# Fitting a minibinder to an HU family protein

The starting design is a helical minibinder of 67 residues, modelled against an HU family DNA-binding protein from Nitrospirota. All structures and binding changes here are computed predictions, and none has been checked by measurement.

Target: MTKAELIEKVAKNAGTTKTVAERALDTVIGTIKDTILTGGTISFYGLGTFTAVDRKARNSRNPRTGETIEVPAKKAPKFIPSKVWREQLNA

Starting binder: MEEEVRRLVEEAVREYERKNRRSRNRRRSRENRRTIRRILAAVASDVADIAPPKTVLAVLRAIVEIL

The two are predicted to dock like this:
Amino acid sequence: MTKAELIEKVAKNAGTTKTVAERALDTVIGTIKDTILTGGTISFYGLGTFTAVDRKARNSRNPRTGETIEVPAKKAPKFIPSKVWREQLNA
Amino acid sequence: MEEEVRRLVEEAVREYERKNRRSRNRRRSRENRRTIRRILAAVASDVADIAPPKTVLAVLRAIVEIL
């Protein structure tokens, strides 16, 4: 399913135009992204959880030179699929 | 306008809560409700700029059906 096909489905379900449906879809996606960017979590029953995780600073070794390199602390987005959904996929 | 948008969001949240009343995980369900309210409010505000209240409510209901 493409984004355009999803917009059309939403527009039909809401009885509105593609322009209105696109605005709504973009807002949903943007809210998920903004939640993660602020360190929050958003969960959808039956689908999963979008979150951000902290990765600690650590030392690693450059495999080419043997020199220790510092890997700085950073955040990463993470999606945790729900158990229900994973079981449905393998039913 | 702001009051009308708020009323539409509350109506959509109530519909979502009726649909999900039987959730087995109360902690996850409360977190999901808070998040869904945030999403519905954001959508209502953005869509209200370009659509009448009836259309805003229809969009919110369509989103609730998916969630």

The binder's second helix makes most of the contact. Its Arg38, Val43, Asp46, Val47 and Ile50 lie along a target helix, between Val20 and Thr31. Binder Thr35 and Ile39 reach Ile42 on a target strand, and Ile39 also meets target Val28, Thr31 and Phe44. From the third helix, binder Ala62 rests against target Asn13 and Ala14, while the terminal Leu67 touches target Phe44.

Every replacement is in the binder, and each mutant is built on, and compared with, the best design so far.

## The N-terminus

The first mutant, p.Glu2Ser, changes a loop residue that has no lasting contact with the target. It is predicted to be affinity-enhancing and becomes the best design so far. Ser2 makes no steady contact either, so the contacts do not explain the gain.

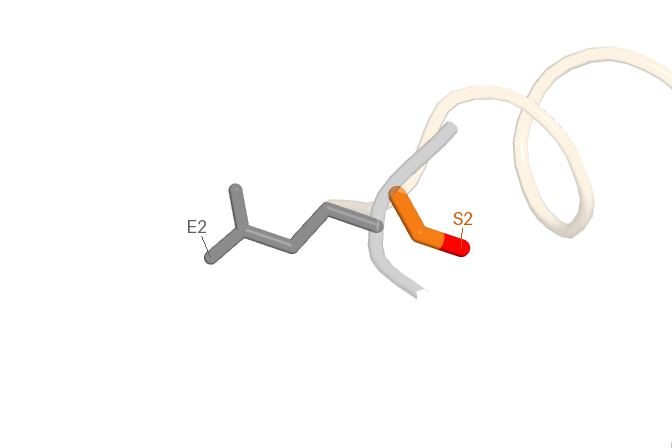
The p.Glu2Ser site, with no target residue near enough to draw; close-ups show the old side chain in gray, the new one in orange and target residues in blue. Throughout, dashed lines are the polar contacts of just the one model drawn; the text follows the consensus of the predictions, so the two can differ.

## Where the helices meet the target's strand

In p.Ile39Met + p.Thr55Val, the old isoleucine bridges target Val28, Thr31, Ile42 and Phe44, while the threonine, in the third helix, grazes target Thr16 and Val20. Predicted binding is about unchanged, and the pair is not kept. Met39 holds the target helix but loses the strand residues. Val55 settles against target Val20, and binder Thr35 and Ile36 gain contacts with target Thr35 and Ile42, respectively. The gains may offset the losses.

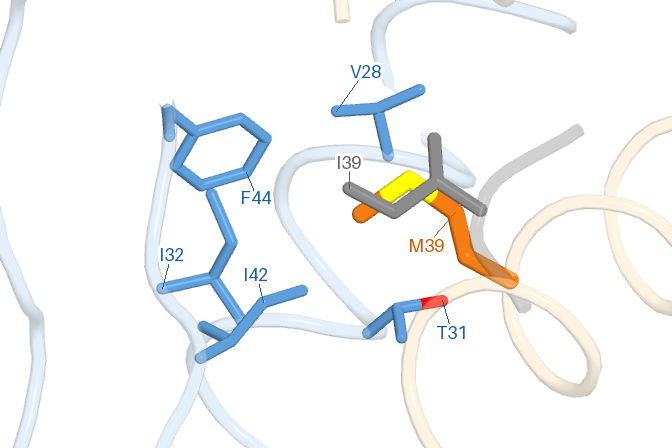
The p.Ile39Met replacement beside target Val28, Thr31, Ile32, Ile42 and Phe44.

Next, p.Thr35Tyr + p.Ala58Met enlarges residues that sit against target Ile42 and Ala14, respectively. The pair is expected to weaken binding greatly and is dropped. The model cannot place this mutant reliably. Either larger side chain could crowd a close-fitting surface, but their effects cannot be separated.

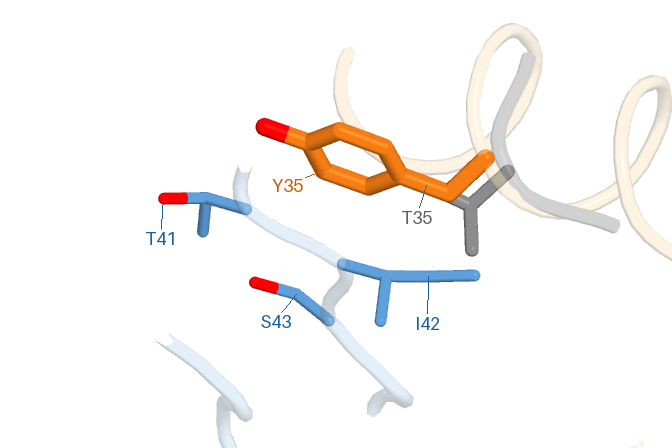
The p.Thr35Tyr replacement near target Thr41, Ile42 and Ser43.

## The face of the second helix and its flanks

The replacement p.Asp46Ala trims a residue that lies against target Arg23 and Thr27, hydrogen bonding to Thr27 and, through its own backbone, to Arg23. Predicted affinity falls steeply, so Asp46 stays. No dependable binding arrangement emerges. Alanine can neither supply a side-chain hydrogen bond nor complement the arginine's positive charge, which probably accounts for the loss.

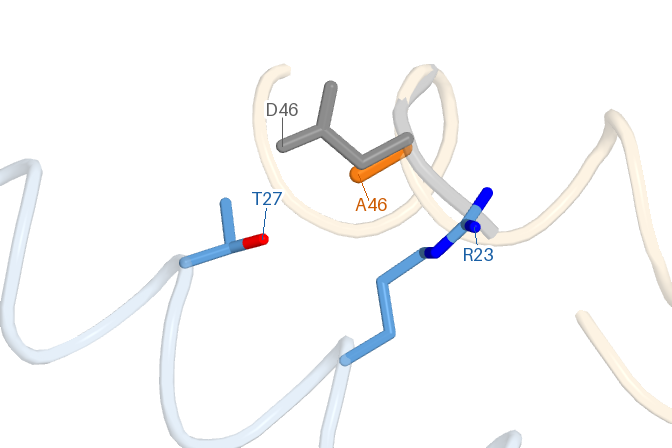
The p.Asp46Ala replacement beside target Arg23 and Thr27.

In p.Asn32Trp + p.Val43His, the asparagine only brushes target Ser43, Phe44 and Tyr45, whereas the valine nestles against target Ala24 and Thr27. This yields a binder predicted to grip far less firmly, and it is set aside. Its position on the target is uncertain. Histidine may be too large and polar for the valine's niche, though the bulky tryptophan could also be responsible.

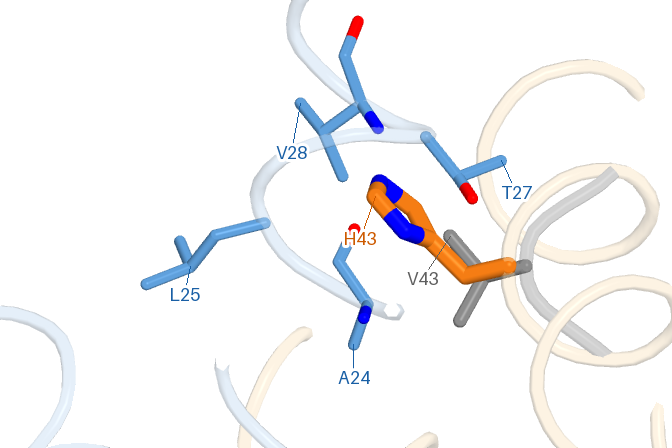
The p.Val43His replacement, overlaid on the earlier design's pose, with target Ala24, Leu25, Thr27 and Val28.

The mutant p.Ala51Asp + p.Ala62Leu changes a loop alanine that skims target Val20 and a third-helix alanine that touches target Ala14. It is predicted to be strongly affinity-lowering, and both alanines stay. No trustworthy complex is modelled. A charge beside nonpolar Val20 could be costly, as could extra bulk against Ala14.

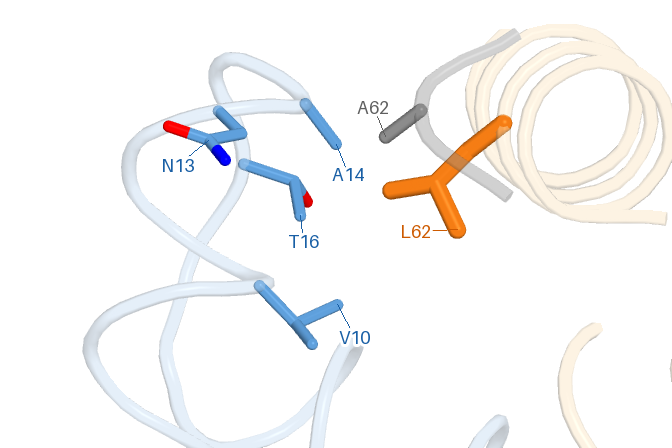
The p.Ala62Leu replacement near target Val10, Asn13, Ala14 and Thr16.

With p.Ala42Tyr + p.Val47Leu, the alanine being replaced lightly touches target Thr27 and Thr31, and the valine rests on target Ala24. Binding is predicted to be badly impaired, and the mutant is discarded. The model finds no convincing fit. Both replacements add volume where helix meets helix, which might hold the two apart.

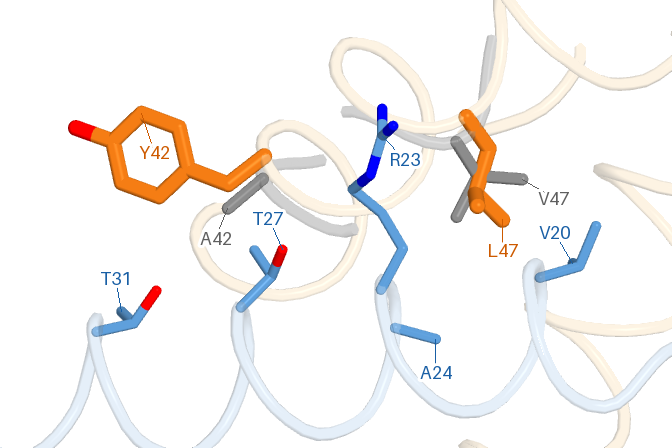
The p.Val47Leu and p.Ala42Tyr replacements along target Val20, Arg23, Ala24, Thr27 and Thr31.

The mutant p.Asn32Val + p.Val47Leu combines the same change opposite target Ala24 with one at the asparagine skirting target Ser43 to Tyr45. It is expected to weaken binding severely and is not kept. Again the placement is unreliable. Leu47 is common to this mutant and the previous one, suggesting limited room there, but it is never tested alone.

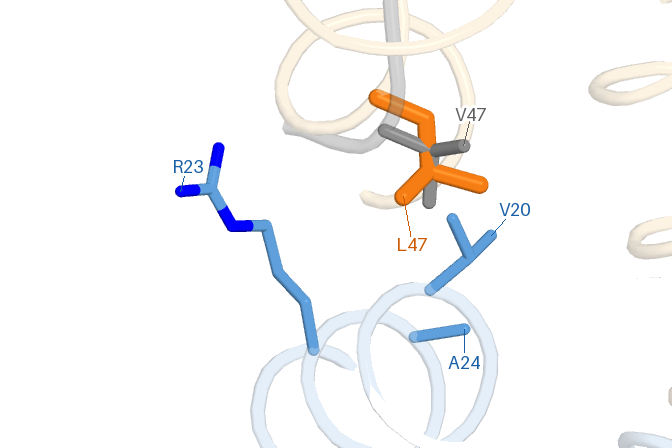
The p.Val47Leu replacement beside target Val20, Arg23 and Ala24.

The replacement p.Glu31Arg reverses the charge of a second-helix residue with no steady target contact. Computed affinity drops sharply, so Glu31 remains. The complex cannot be modelled with confidence, and no direct contact explains why. This stretch of the binder is already rich in arginine, so another positive charge might destabilize the helix or repel basic residues on the target.

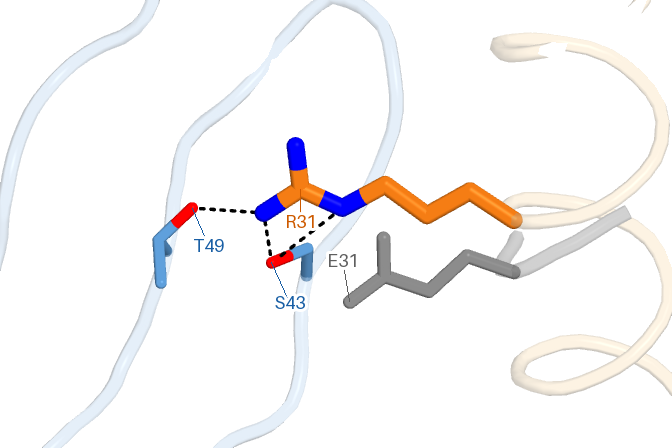
The p.Glu31Arg replacement near target Ser43 and Thr49.

## Opposite the target's Arg23 and Thr27

In p.Asp46Leu + p.Val47Glu, the old aspartate hydrogen bonds with target Arg23 and Thr27, and its neighbour touches target Ala24. The resulting binder is predicted to hold the target much less firmly and is dropped. It has no well-defined placement. The pair inverts the local chemistry, putting a hydrocarbon against polar partners and a charge against alanine, and either mismatch could matter.

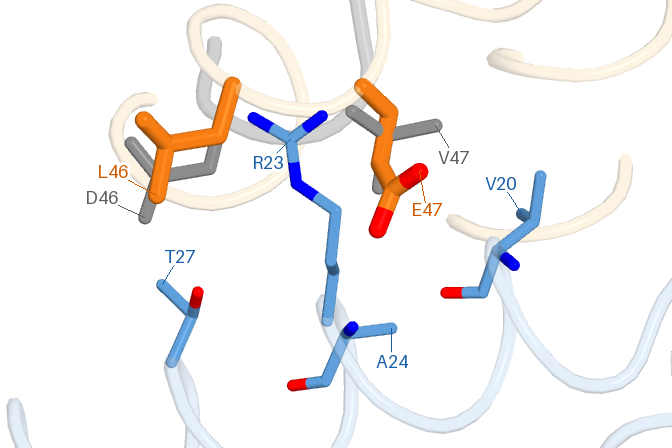
The p.Val47Glu and p.Asp46Leu replacements beside target Val20, Arg23, Ala24 and Thr27.

The mutant p.Asp46Ser + p.Glu65Asn changes that aspartate along with a third-helix glutamate that has no regular target partner. It is predicted to lower affinity greatly and is not carried forward. No reliable complex results. Serine can hydrogen bond, but it is shorter than aspartate and uncharged, so polarity alone may not suffice. Asn65 could also contribute.

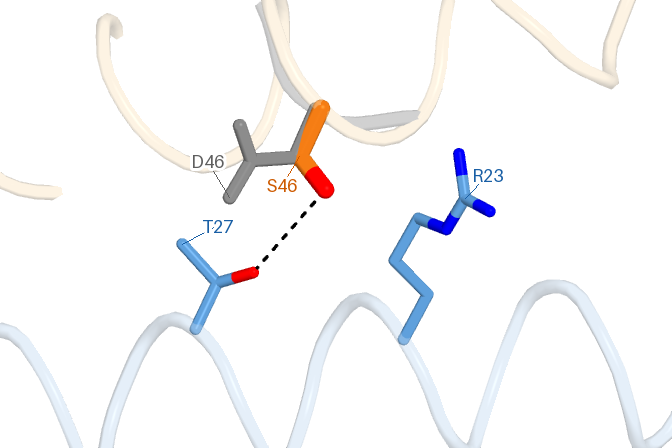
The p.Asp46Ser replacement beside target Arg23 and Thr27.

In p.Asp46Leu + p.Val59Ser, the aspartate's partner change is at a third-helix valine that grazes target Ala14, Thr16, Val20 and Ala24. Modelled binding is heavily impaired, and neither replacement is kept. The docking is again uncertain. Serine may loosen the nonpolar packing around position 59, but the simplest reading is that alanine, serine and leucine all lack the carboxylate that suits target Arg23 and Thr27.

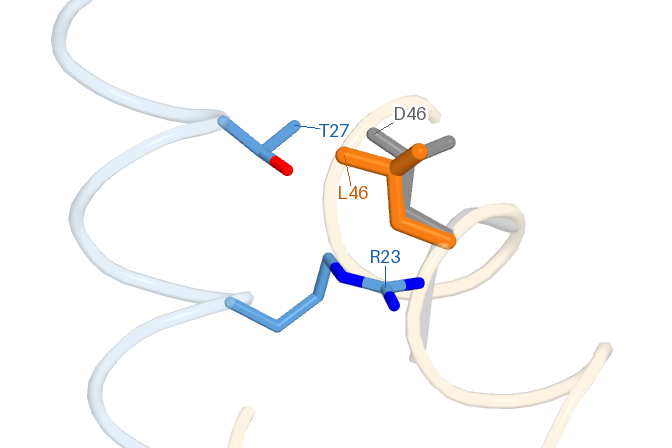
The p.Asp46Leu replacement, overlaid on the earlier design's pose, with target Arg23 and Thr27.

## The strand edge and the C-terminus

The mutant p.Thr35Ser + p.Glu65Gln removes a methyl group from the threonine touching target Ile42 and neutralizes the glutamate that lacks a steady partner. It is expected to improve binding greatly and becomes the best design so far.

Ser35 keeps the contact with target Ile42, adds target Ser43 and hydrogen bonds to that serine's backbone. Binder Tyr16 now hydrogen bonds to the backbone of target Tyr45, and binder Asn20 leans against the same tyrosine. A smaller residue at 35 may let the binder settle closer to the strand, consistent with the poor prediction for the Tyr35 mutant. Gln65 still makes no steady contact, but its share of the gain cannot be separated out.

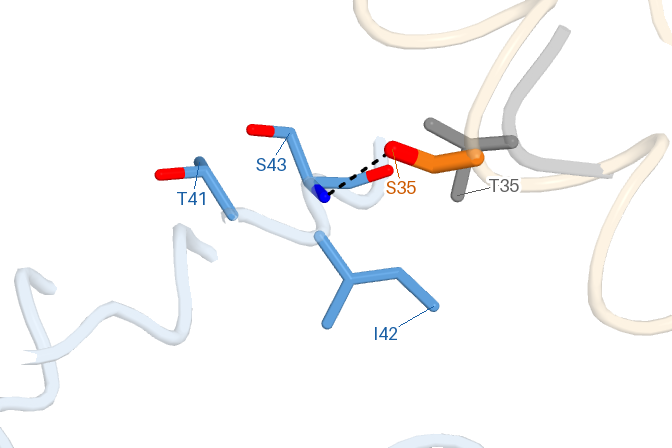
The p.Thr35Ser replacement beside target Thr41, Ile42 and Ser43.

In p.Asn32Asp + p.Leu67Ala, the asparagine now rests against target Ser43, and the leucine touches target Phe44. Predicted affinity falls, so both original residues stay. Asp32 contacts target Tyr45 in place of Ser43, while Ala67 has no lasting contact. Losing leucine's nonpolar cover over the phenylalanine is a plausible cause, though the new charge at 32 may also count.

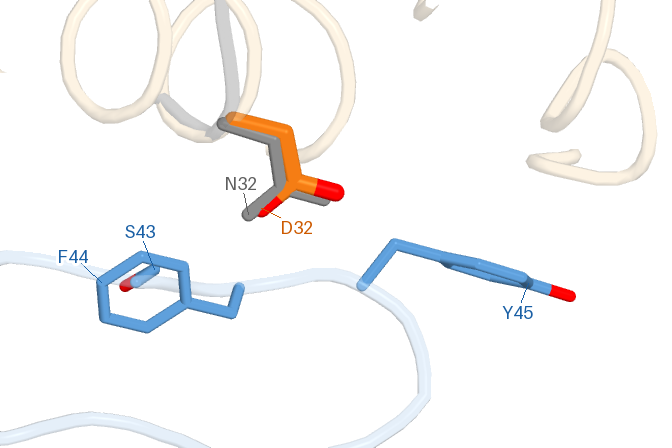
The p.Asn32Asp replacement near target Ser43, Phe44 and Tyr45.

The pair p.Ser29Ala + p.Ile66Leu alters residues in the second and third helices, neither in steady contact with the target. It yields a binder predicted to grip more firmly, which becomes the best design so far. Leu66 reaches target Leu6, perhaps because its branching suits that nonpolar patch. Ala29 stays out of contact but may stabilize its helix, so either replacement could help.

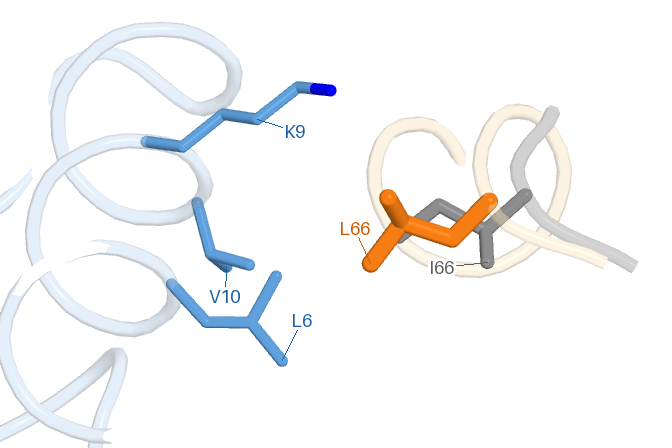
The p.Ile66Leu replacement beside target Leu6, Lys9 and Val10.

## The loop beside the target's Tyr45

The mutant p.Ser23Glu + p.Glu31Arg changes a loop serine that touches target Tyr45, plus the glutamate that has no steady target contact. It is predicted to be strongly affinity-lowering and is discarded. Neither new residue holds a contact. Farther away, binder Ala58 loses target Ala14 and binder Leu66 loses target Leu6, suggesting that the binder shifts. Since p.Glu31Arg fares poorly alone in an earlier design, Glu23 need not be the cause.

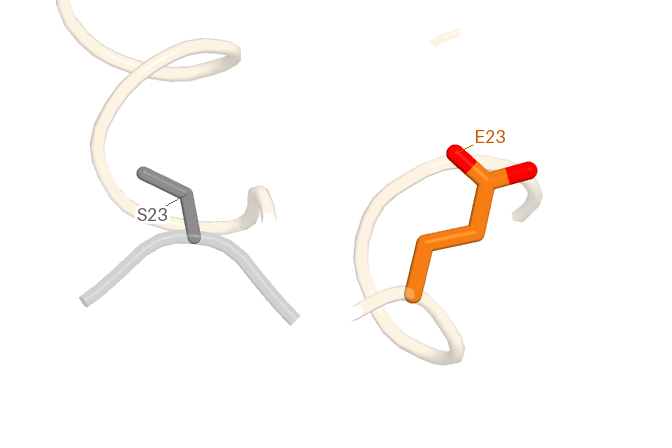
The p.Ser23Glu site, with the old binder overlaid on the new pose and no target residue near enough to draw.

## The assembled interface

The best design overall carries p.Glu2Ser + p.Ser29Ala + p.Thr35Ser + p.Glu65Gln + p.Ile66Leu. Its interface is modelled with confidence, and it is predicted to bind far better than the starting design.

Final binder: MSEEVRRLVEEAVREYERKNRRSRNRRRARENRRSIRRILAAVASDVADIAPPKTVLAVLRAIVQLL

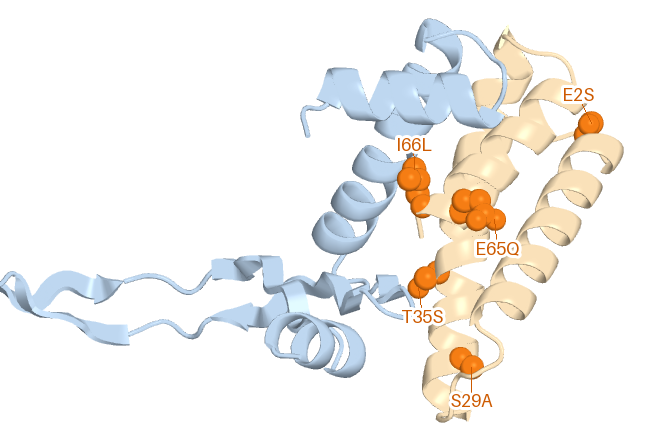
The final complex, with the target in pale blue, the binder in pale orange and side chains that differ from the start as orange spheres.

## What this target wants

Along the target helix, the predictions favor aspartate at binder position 46, facing target Arg23 and Thr27. Around it, compact nonpolar residues at binder positions 39, 43, 47 and 50 cover the target from Val20 to Thr31, with Ile39 also reaching the strand. Binder Arg38 adds a hydrogen bond to target Thr35.

At the strand edge, they favor a small hydroxyl side chain at binder position 35 that can bond to the backbone of target Ser43. Binder Tyr16, Asn20, Ser23 and Asn32 gather around target Tyr45. Near the C-terminus, binder leucines at 66 and 67 suit target Leu6 and Phe44, while binder Ala58 fits against target Ala14.

The clearest changes to avoid are removing the binder's Asp46 and turning its Glu31 into arginine, as each is predicted to be very costly alone. Extra bulk at binder positions 35, 42, 43, 47, 58 and 62 also looks unfavorable, although that evidence comes only from paired replacements.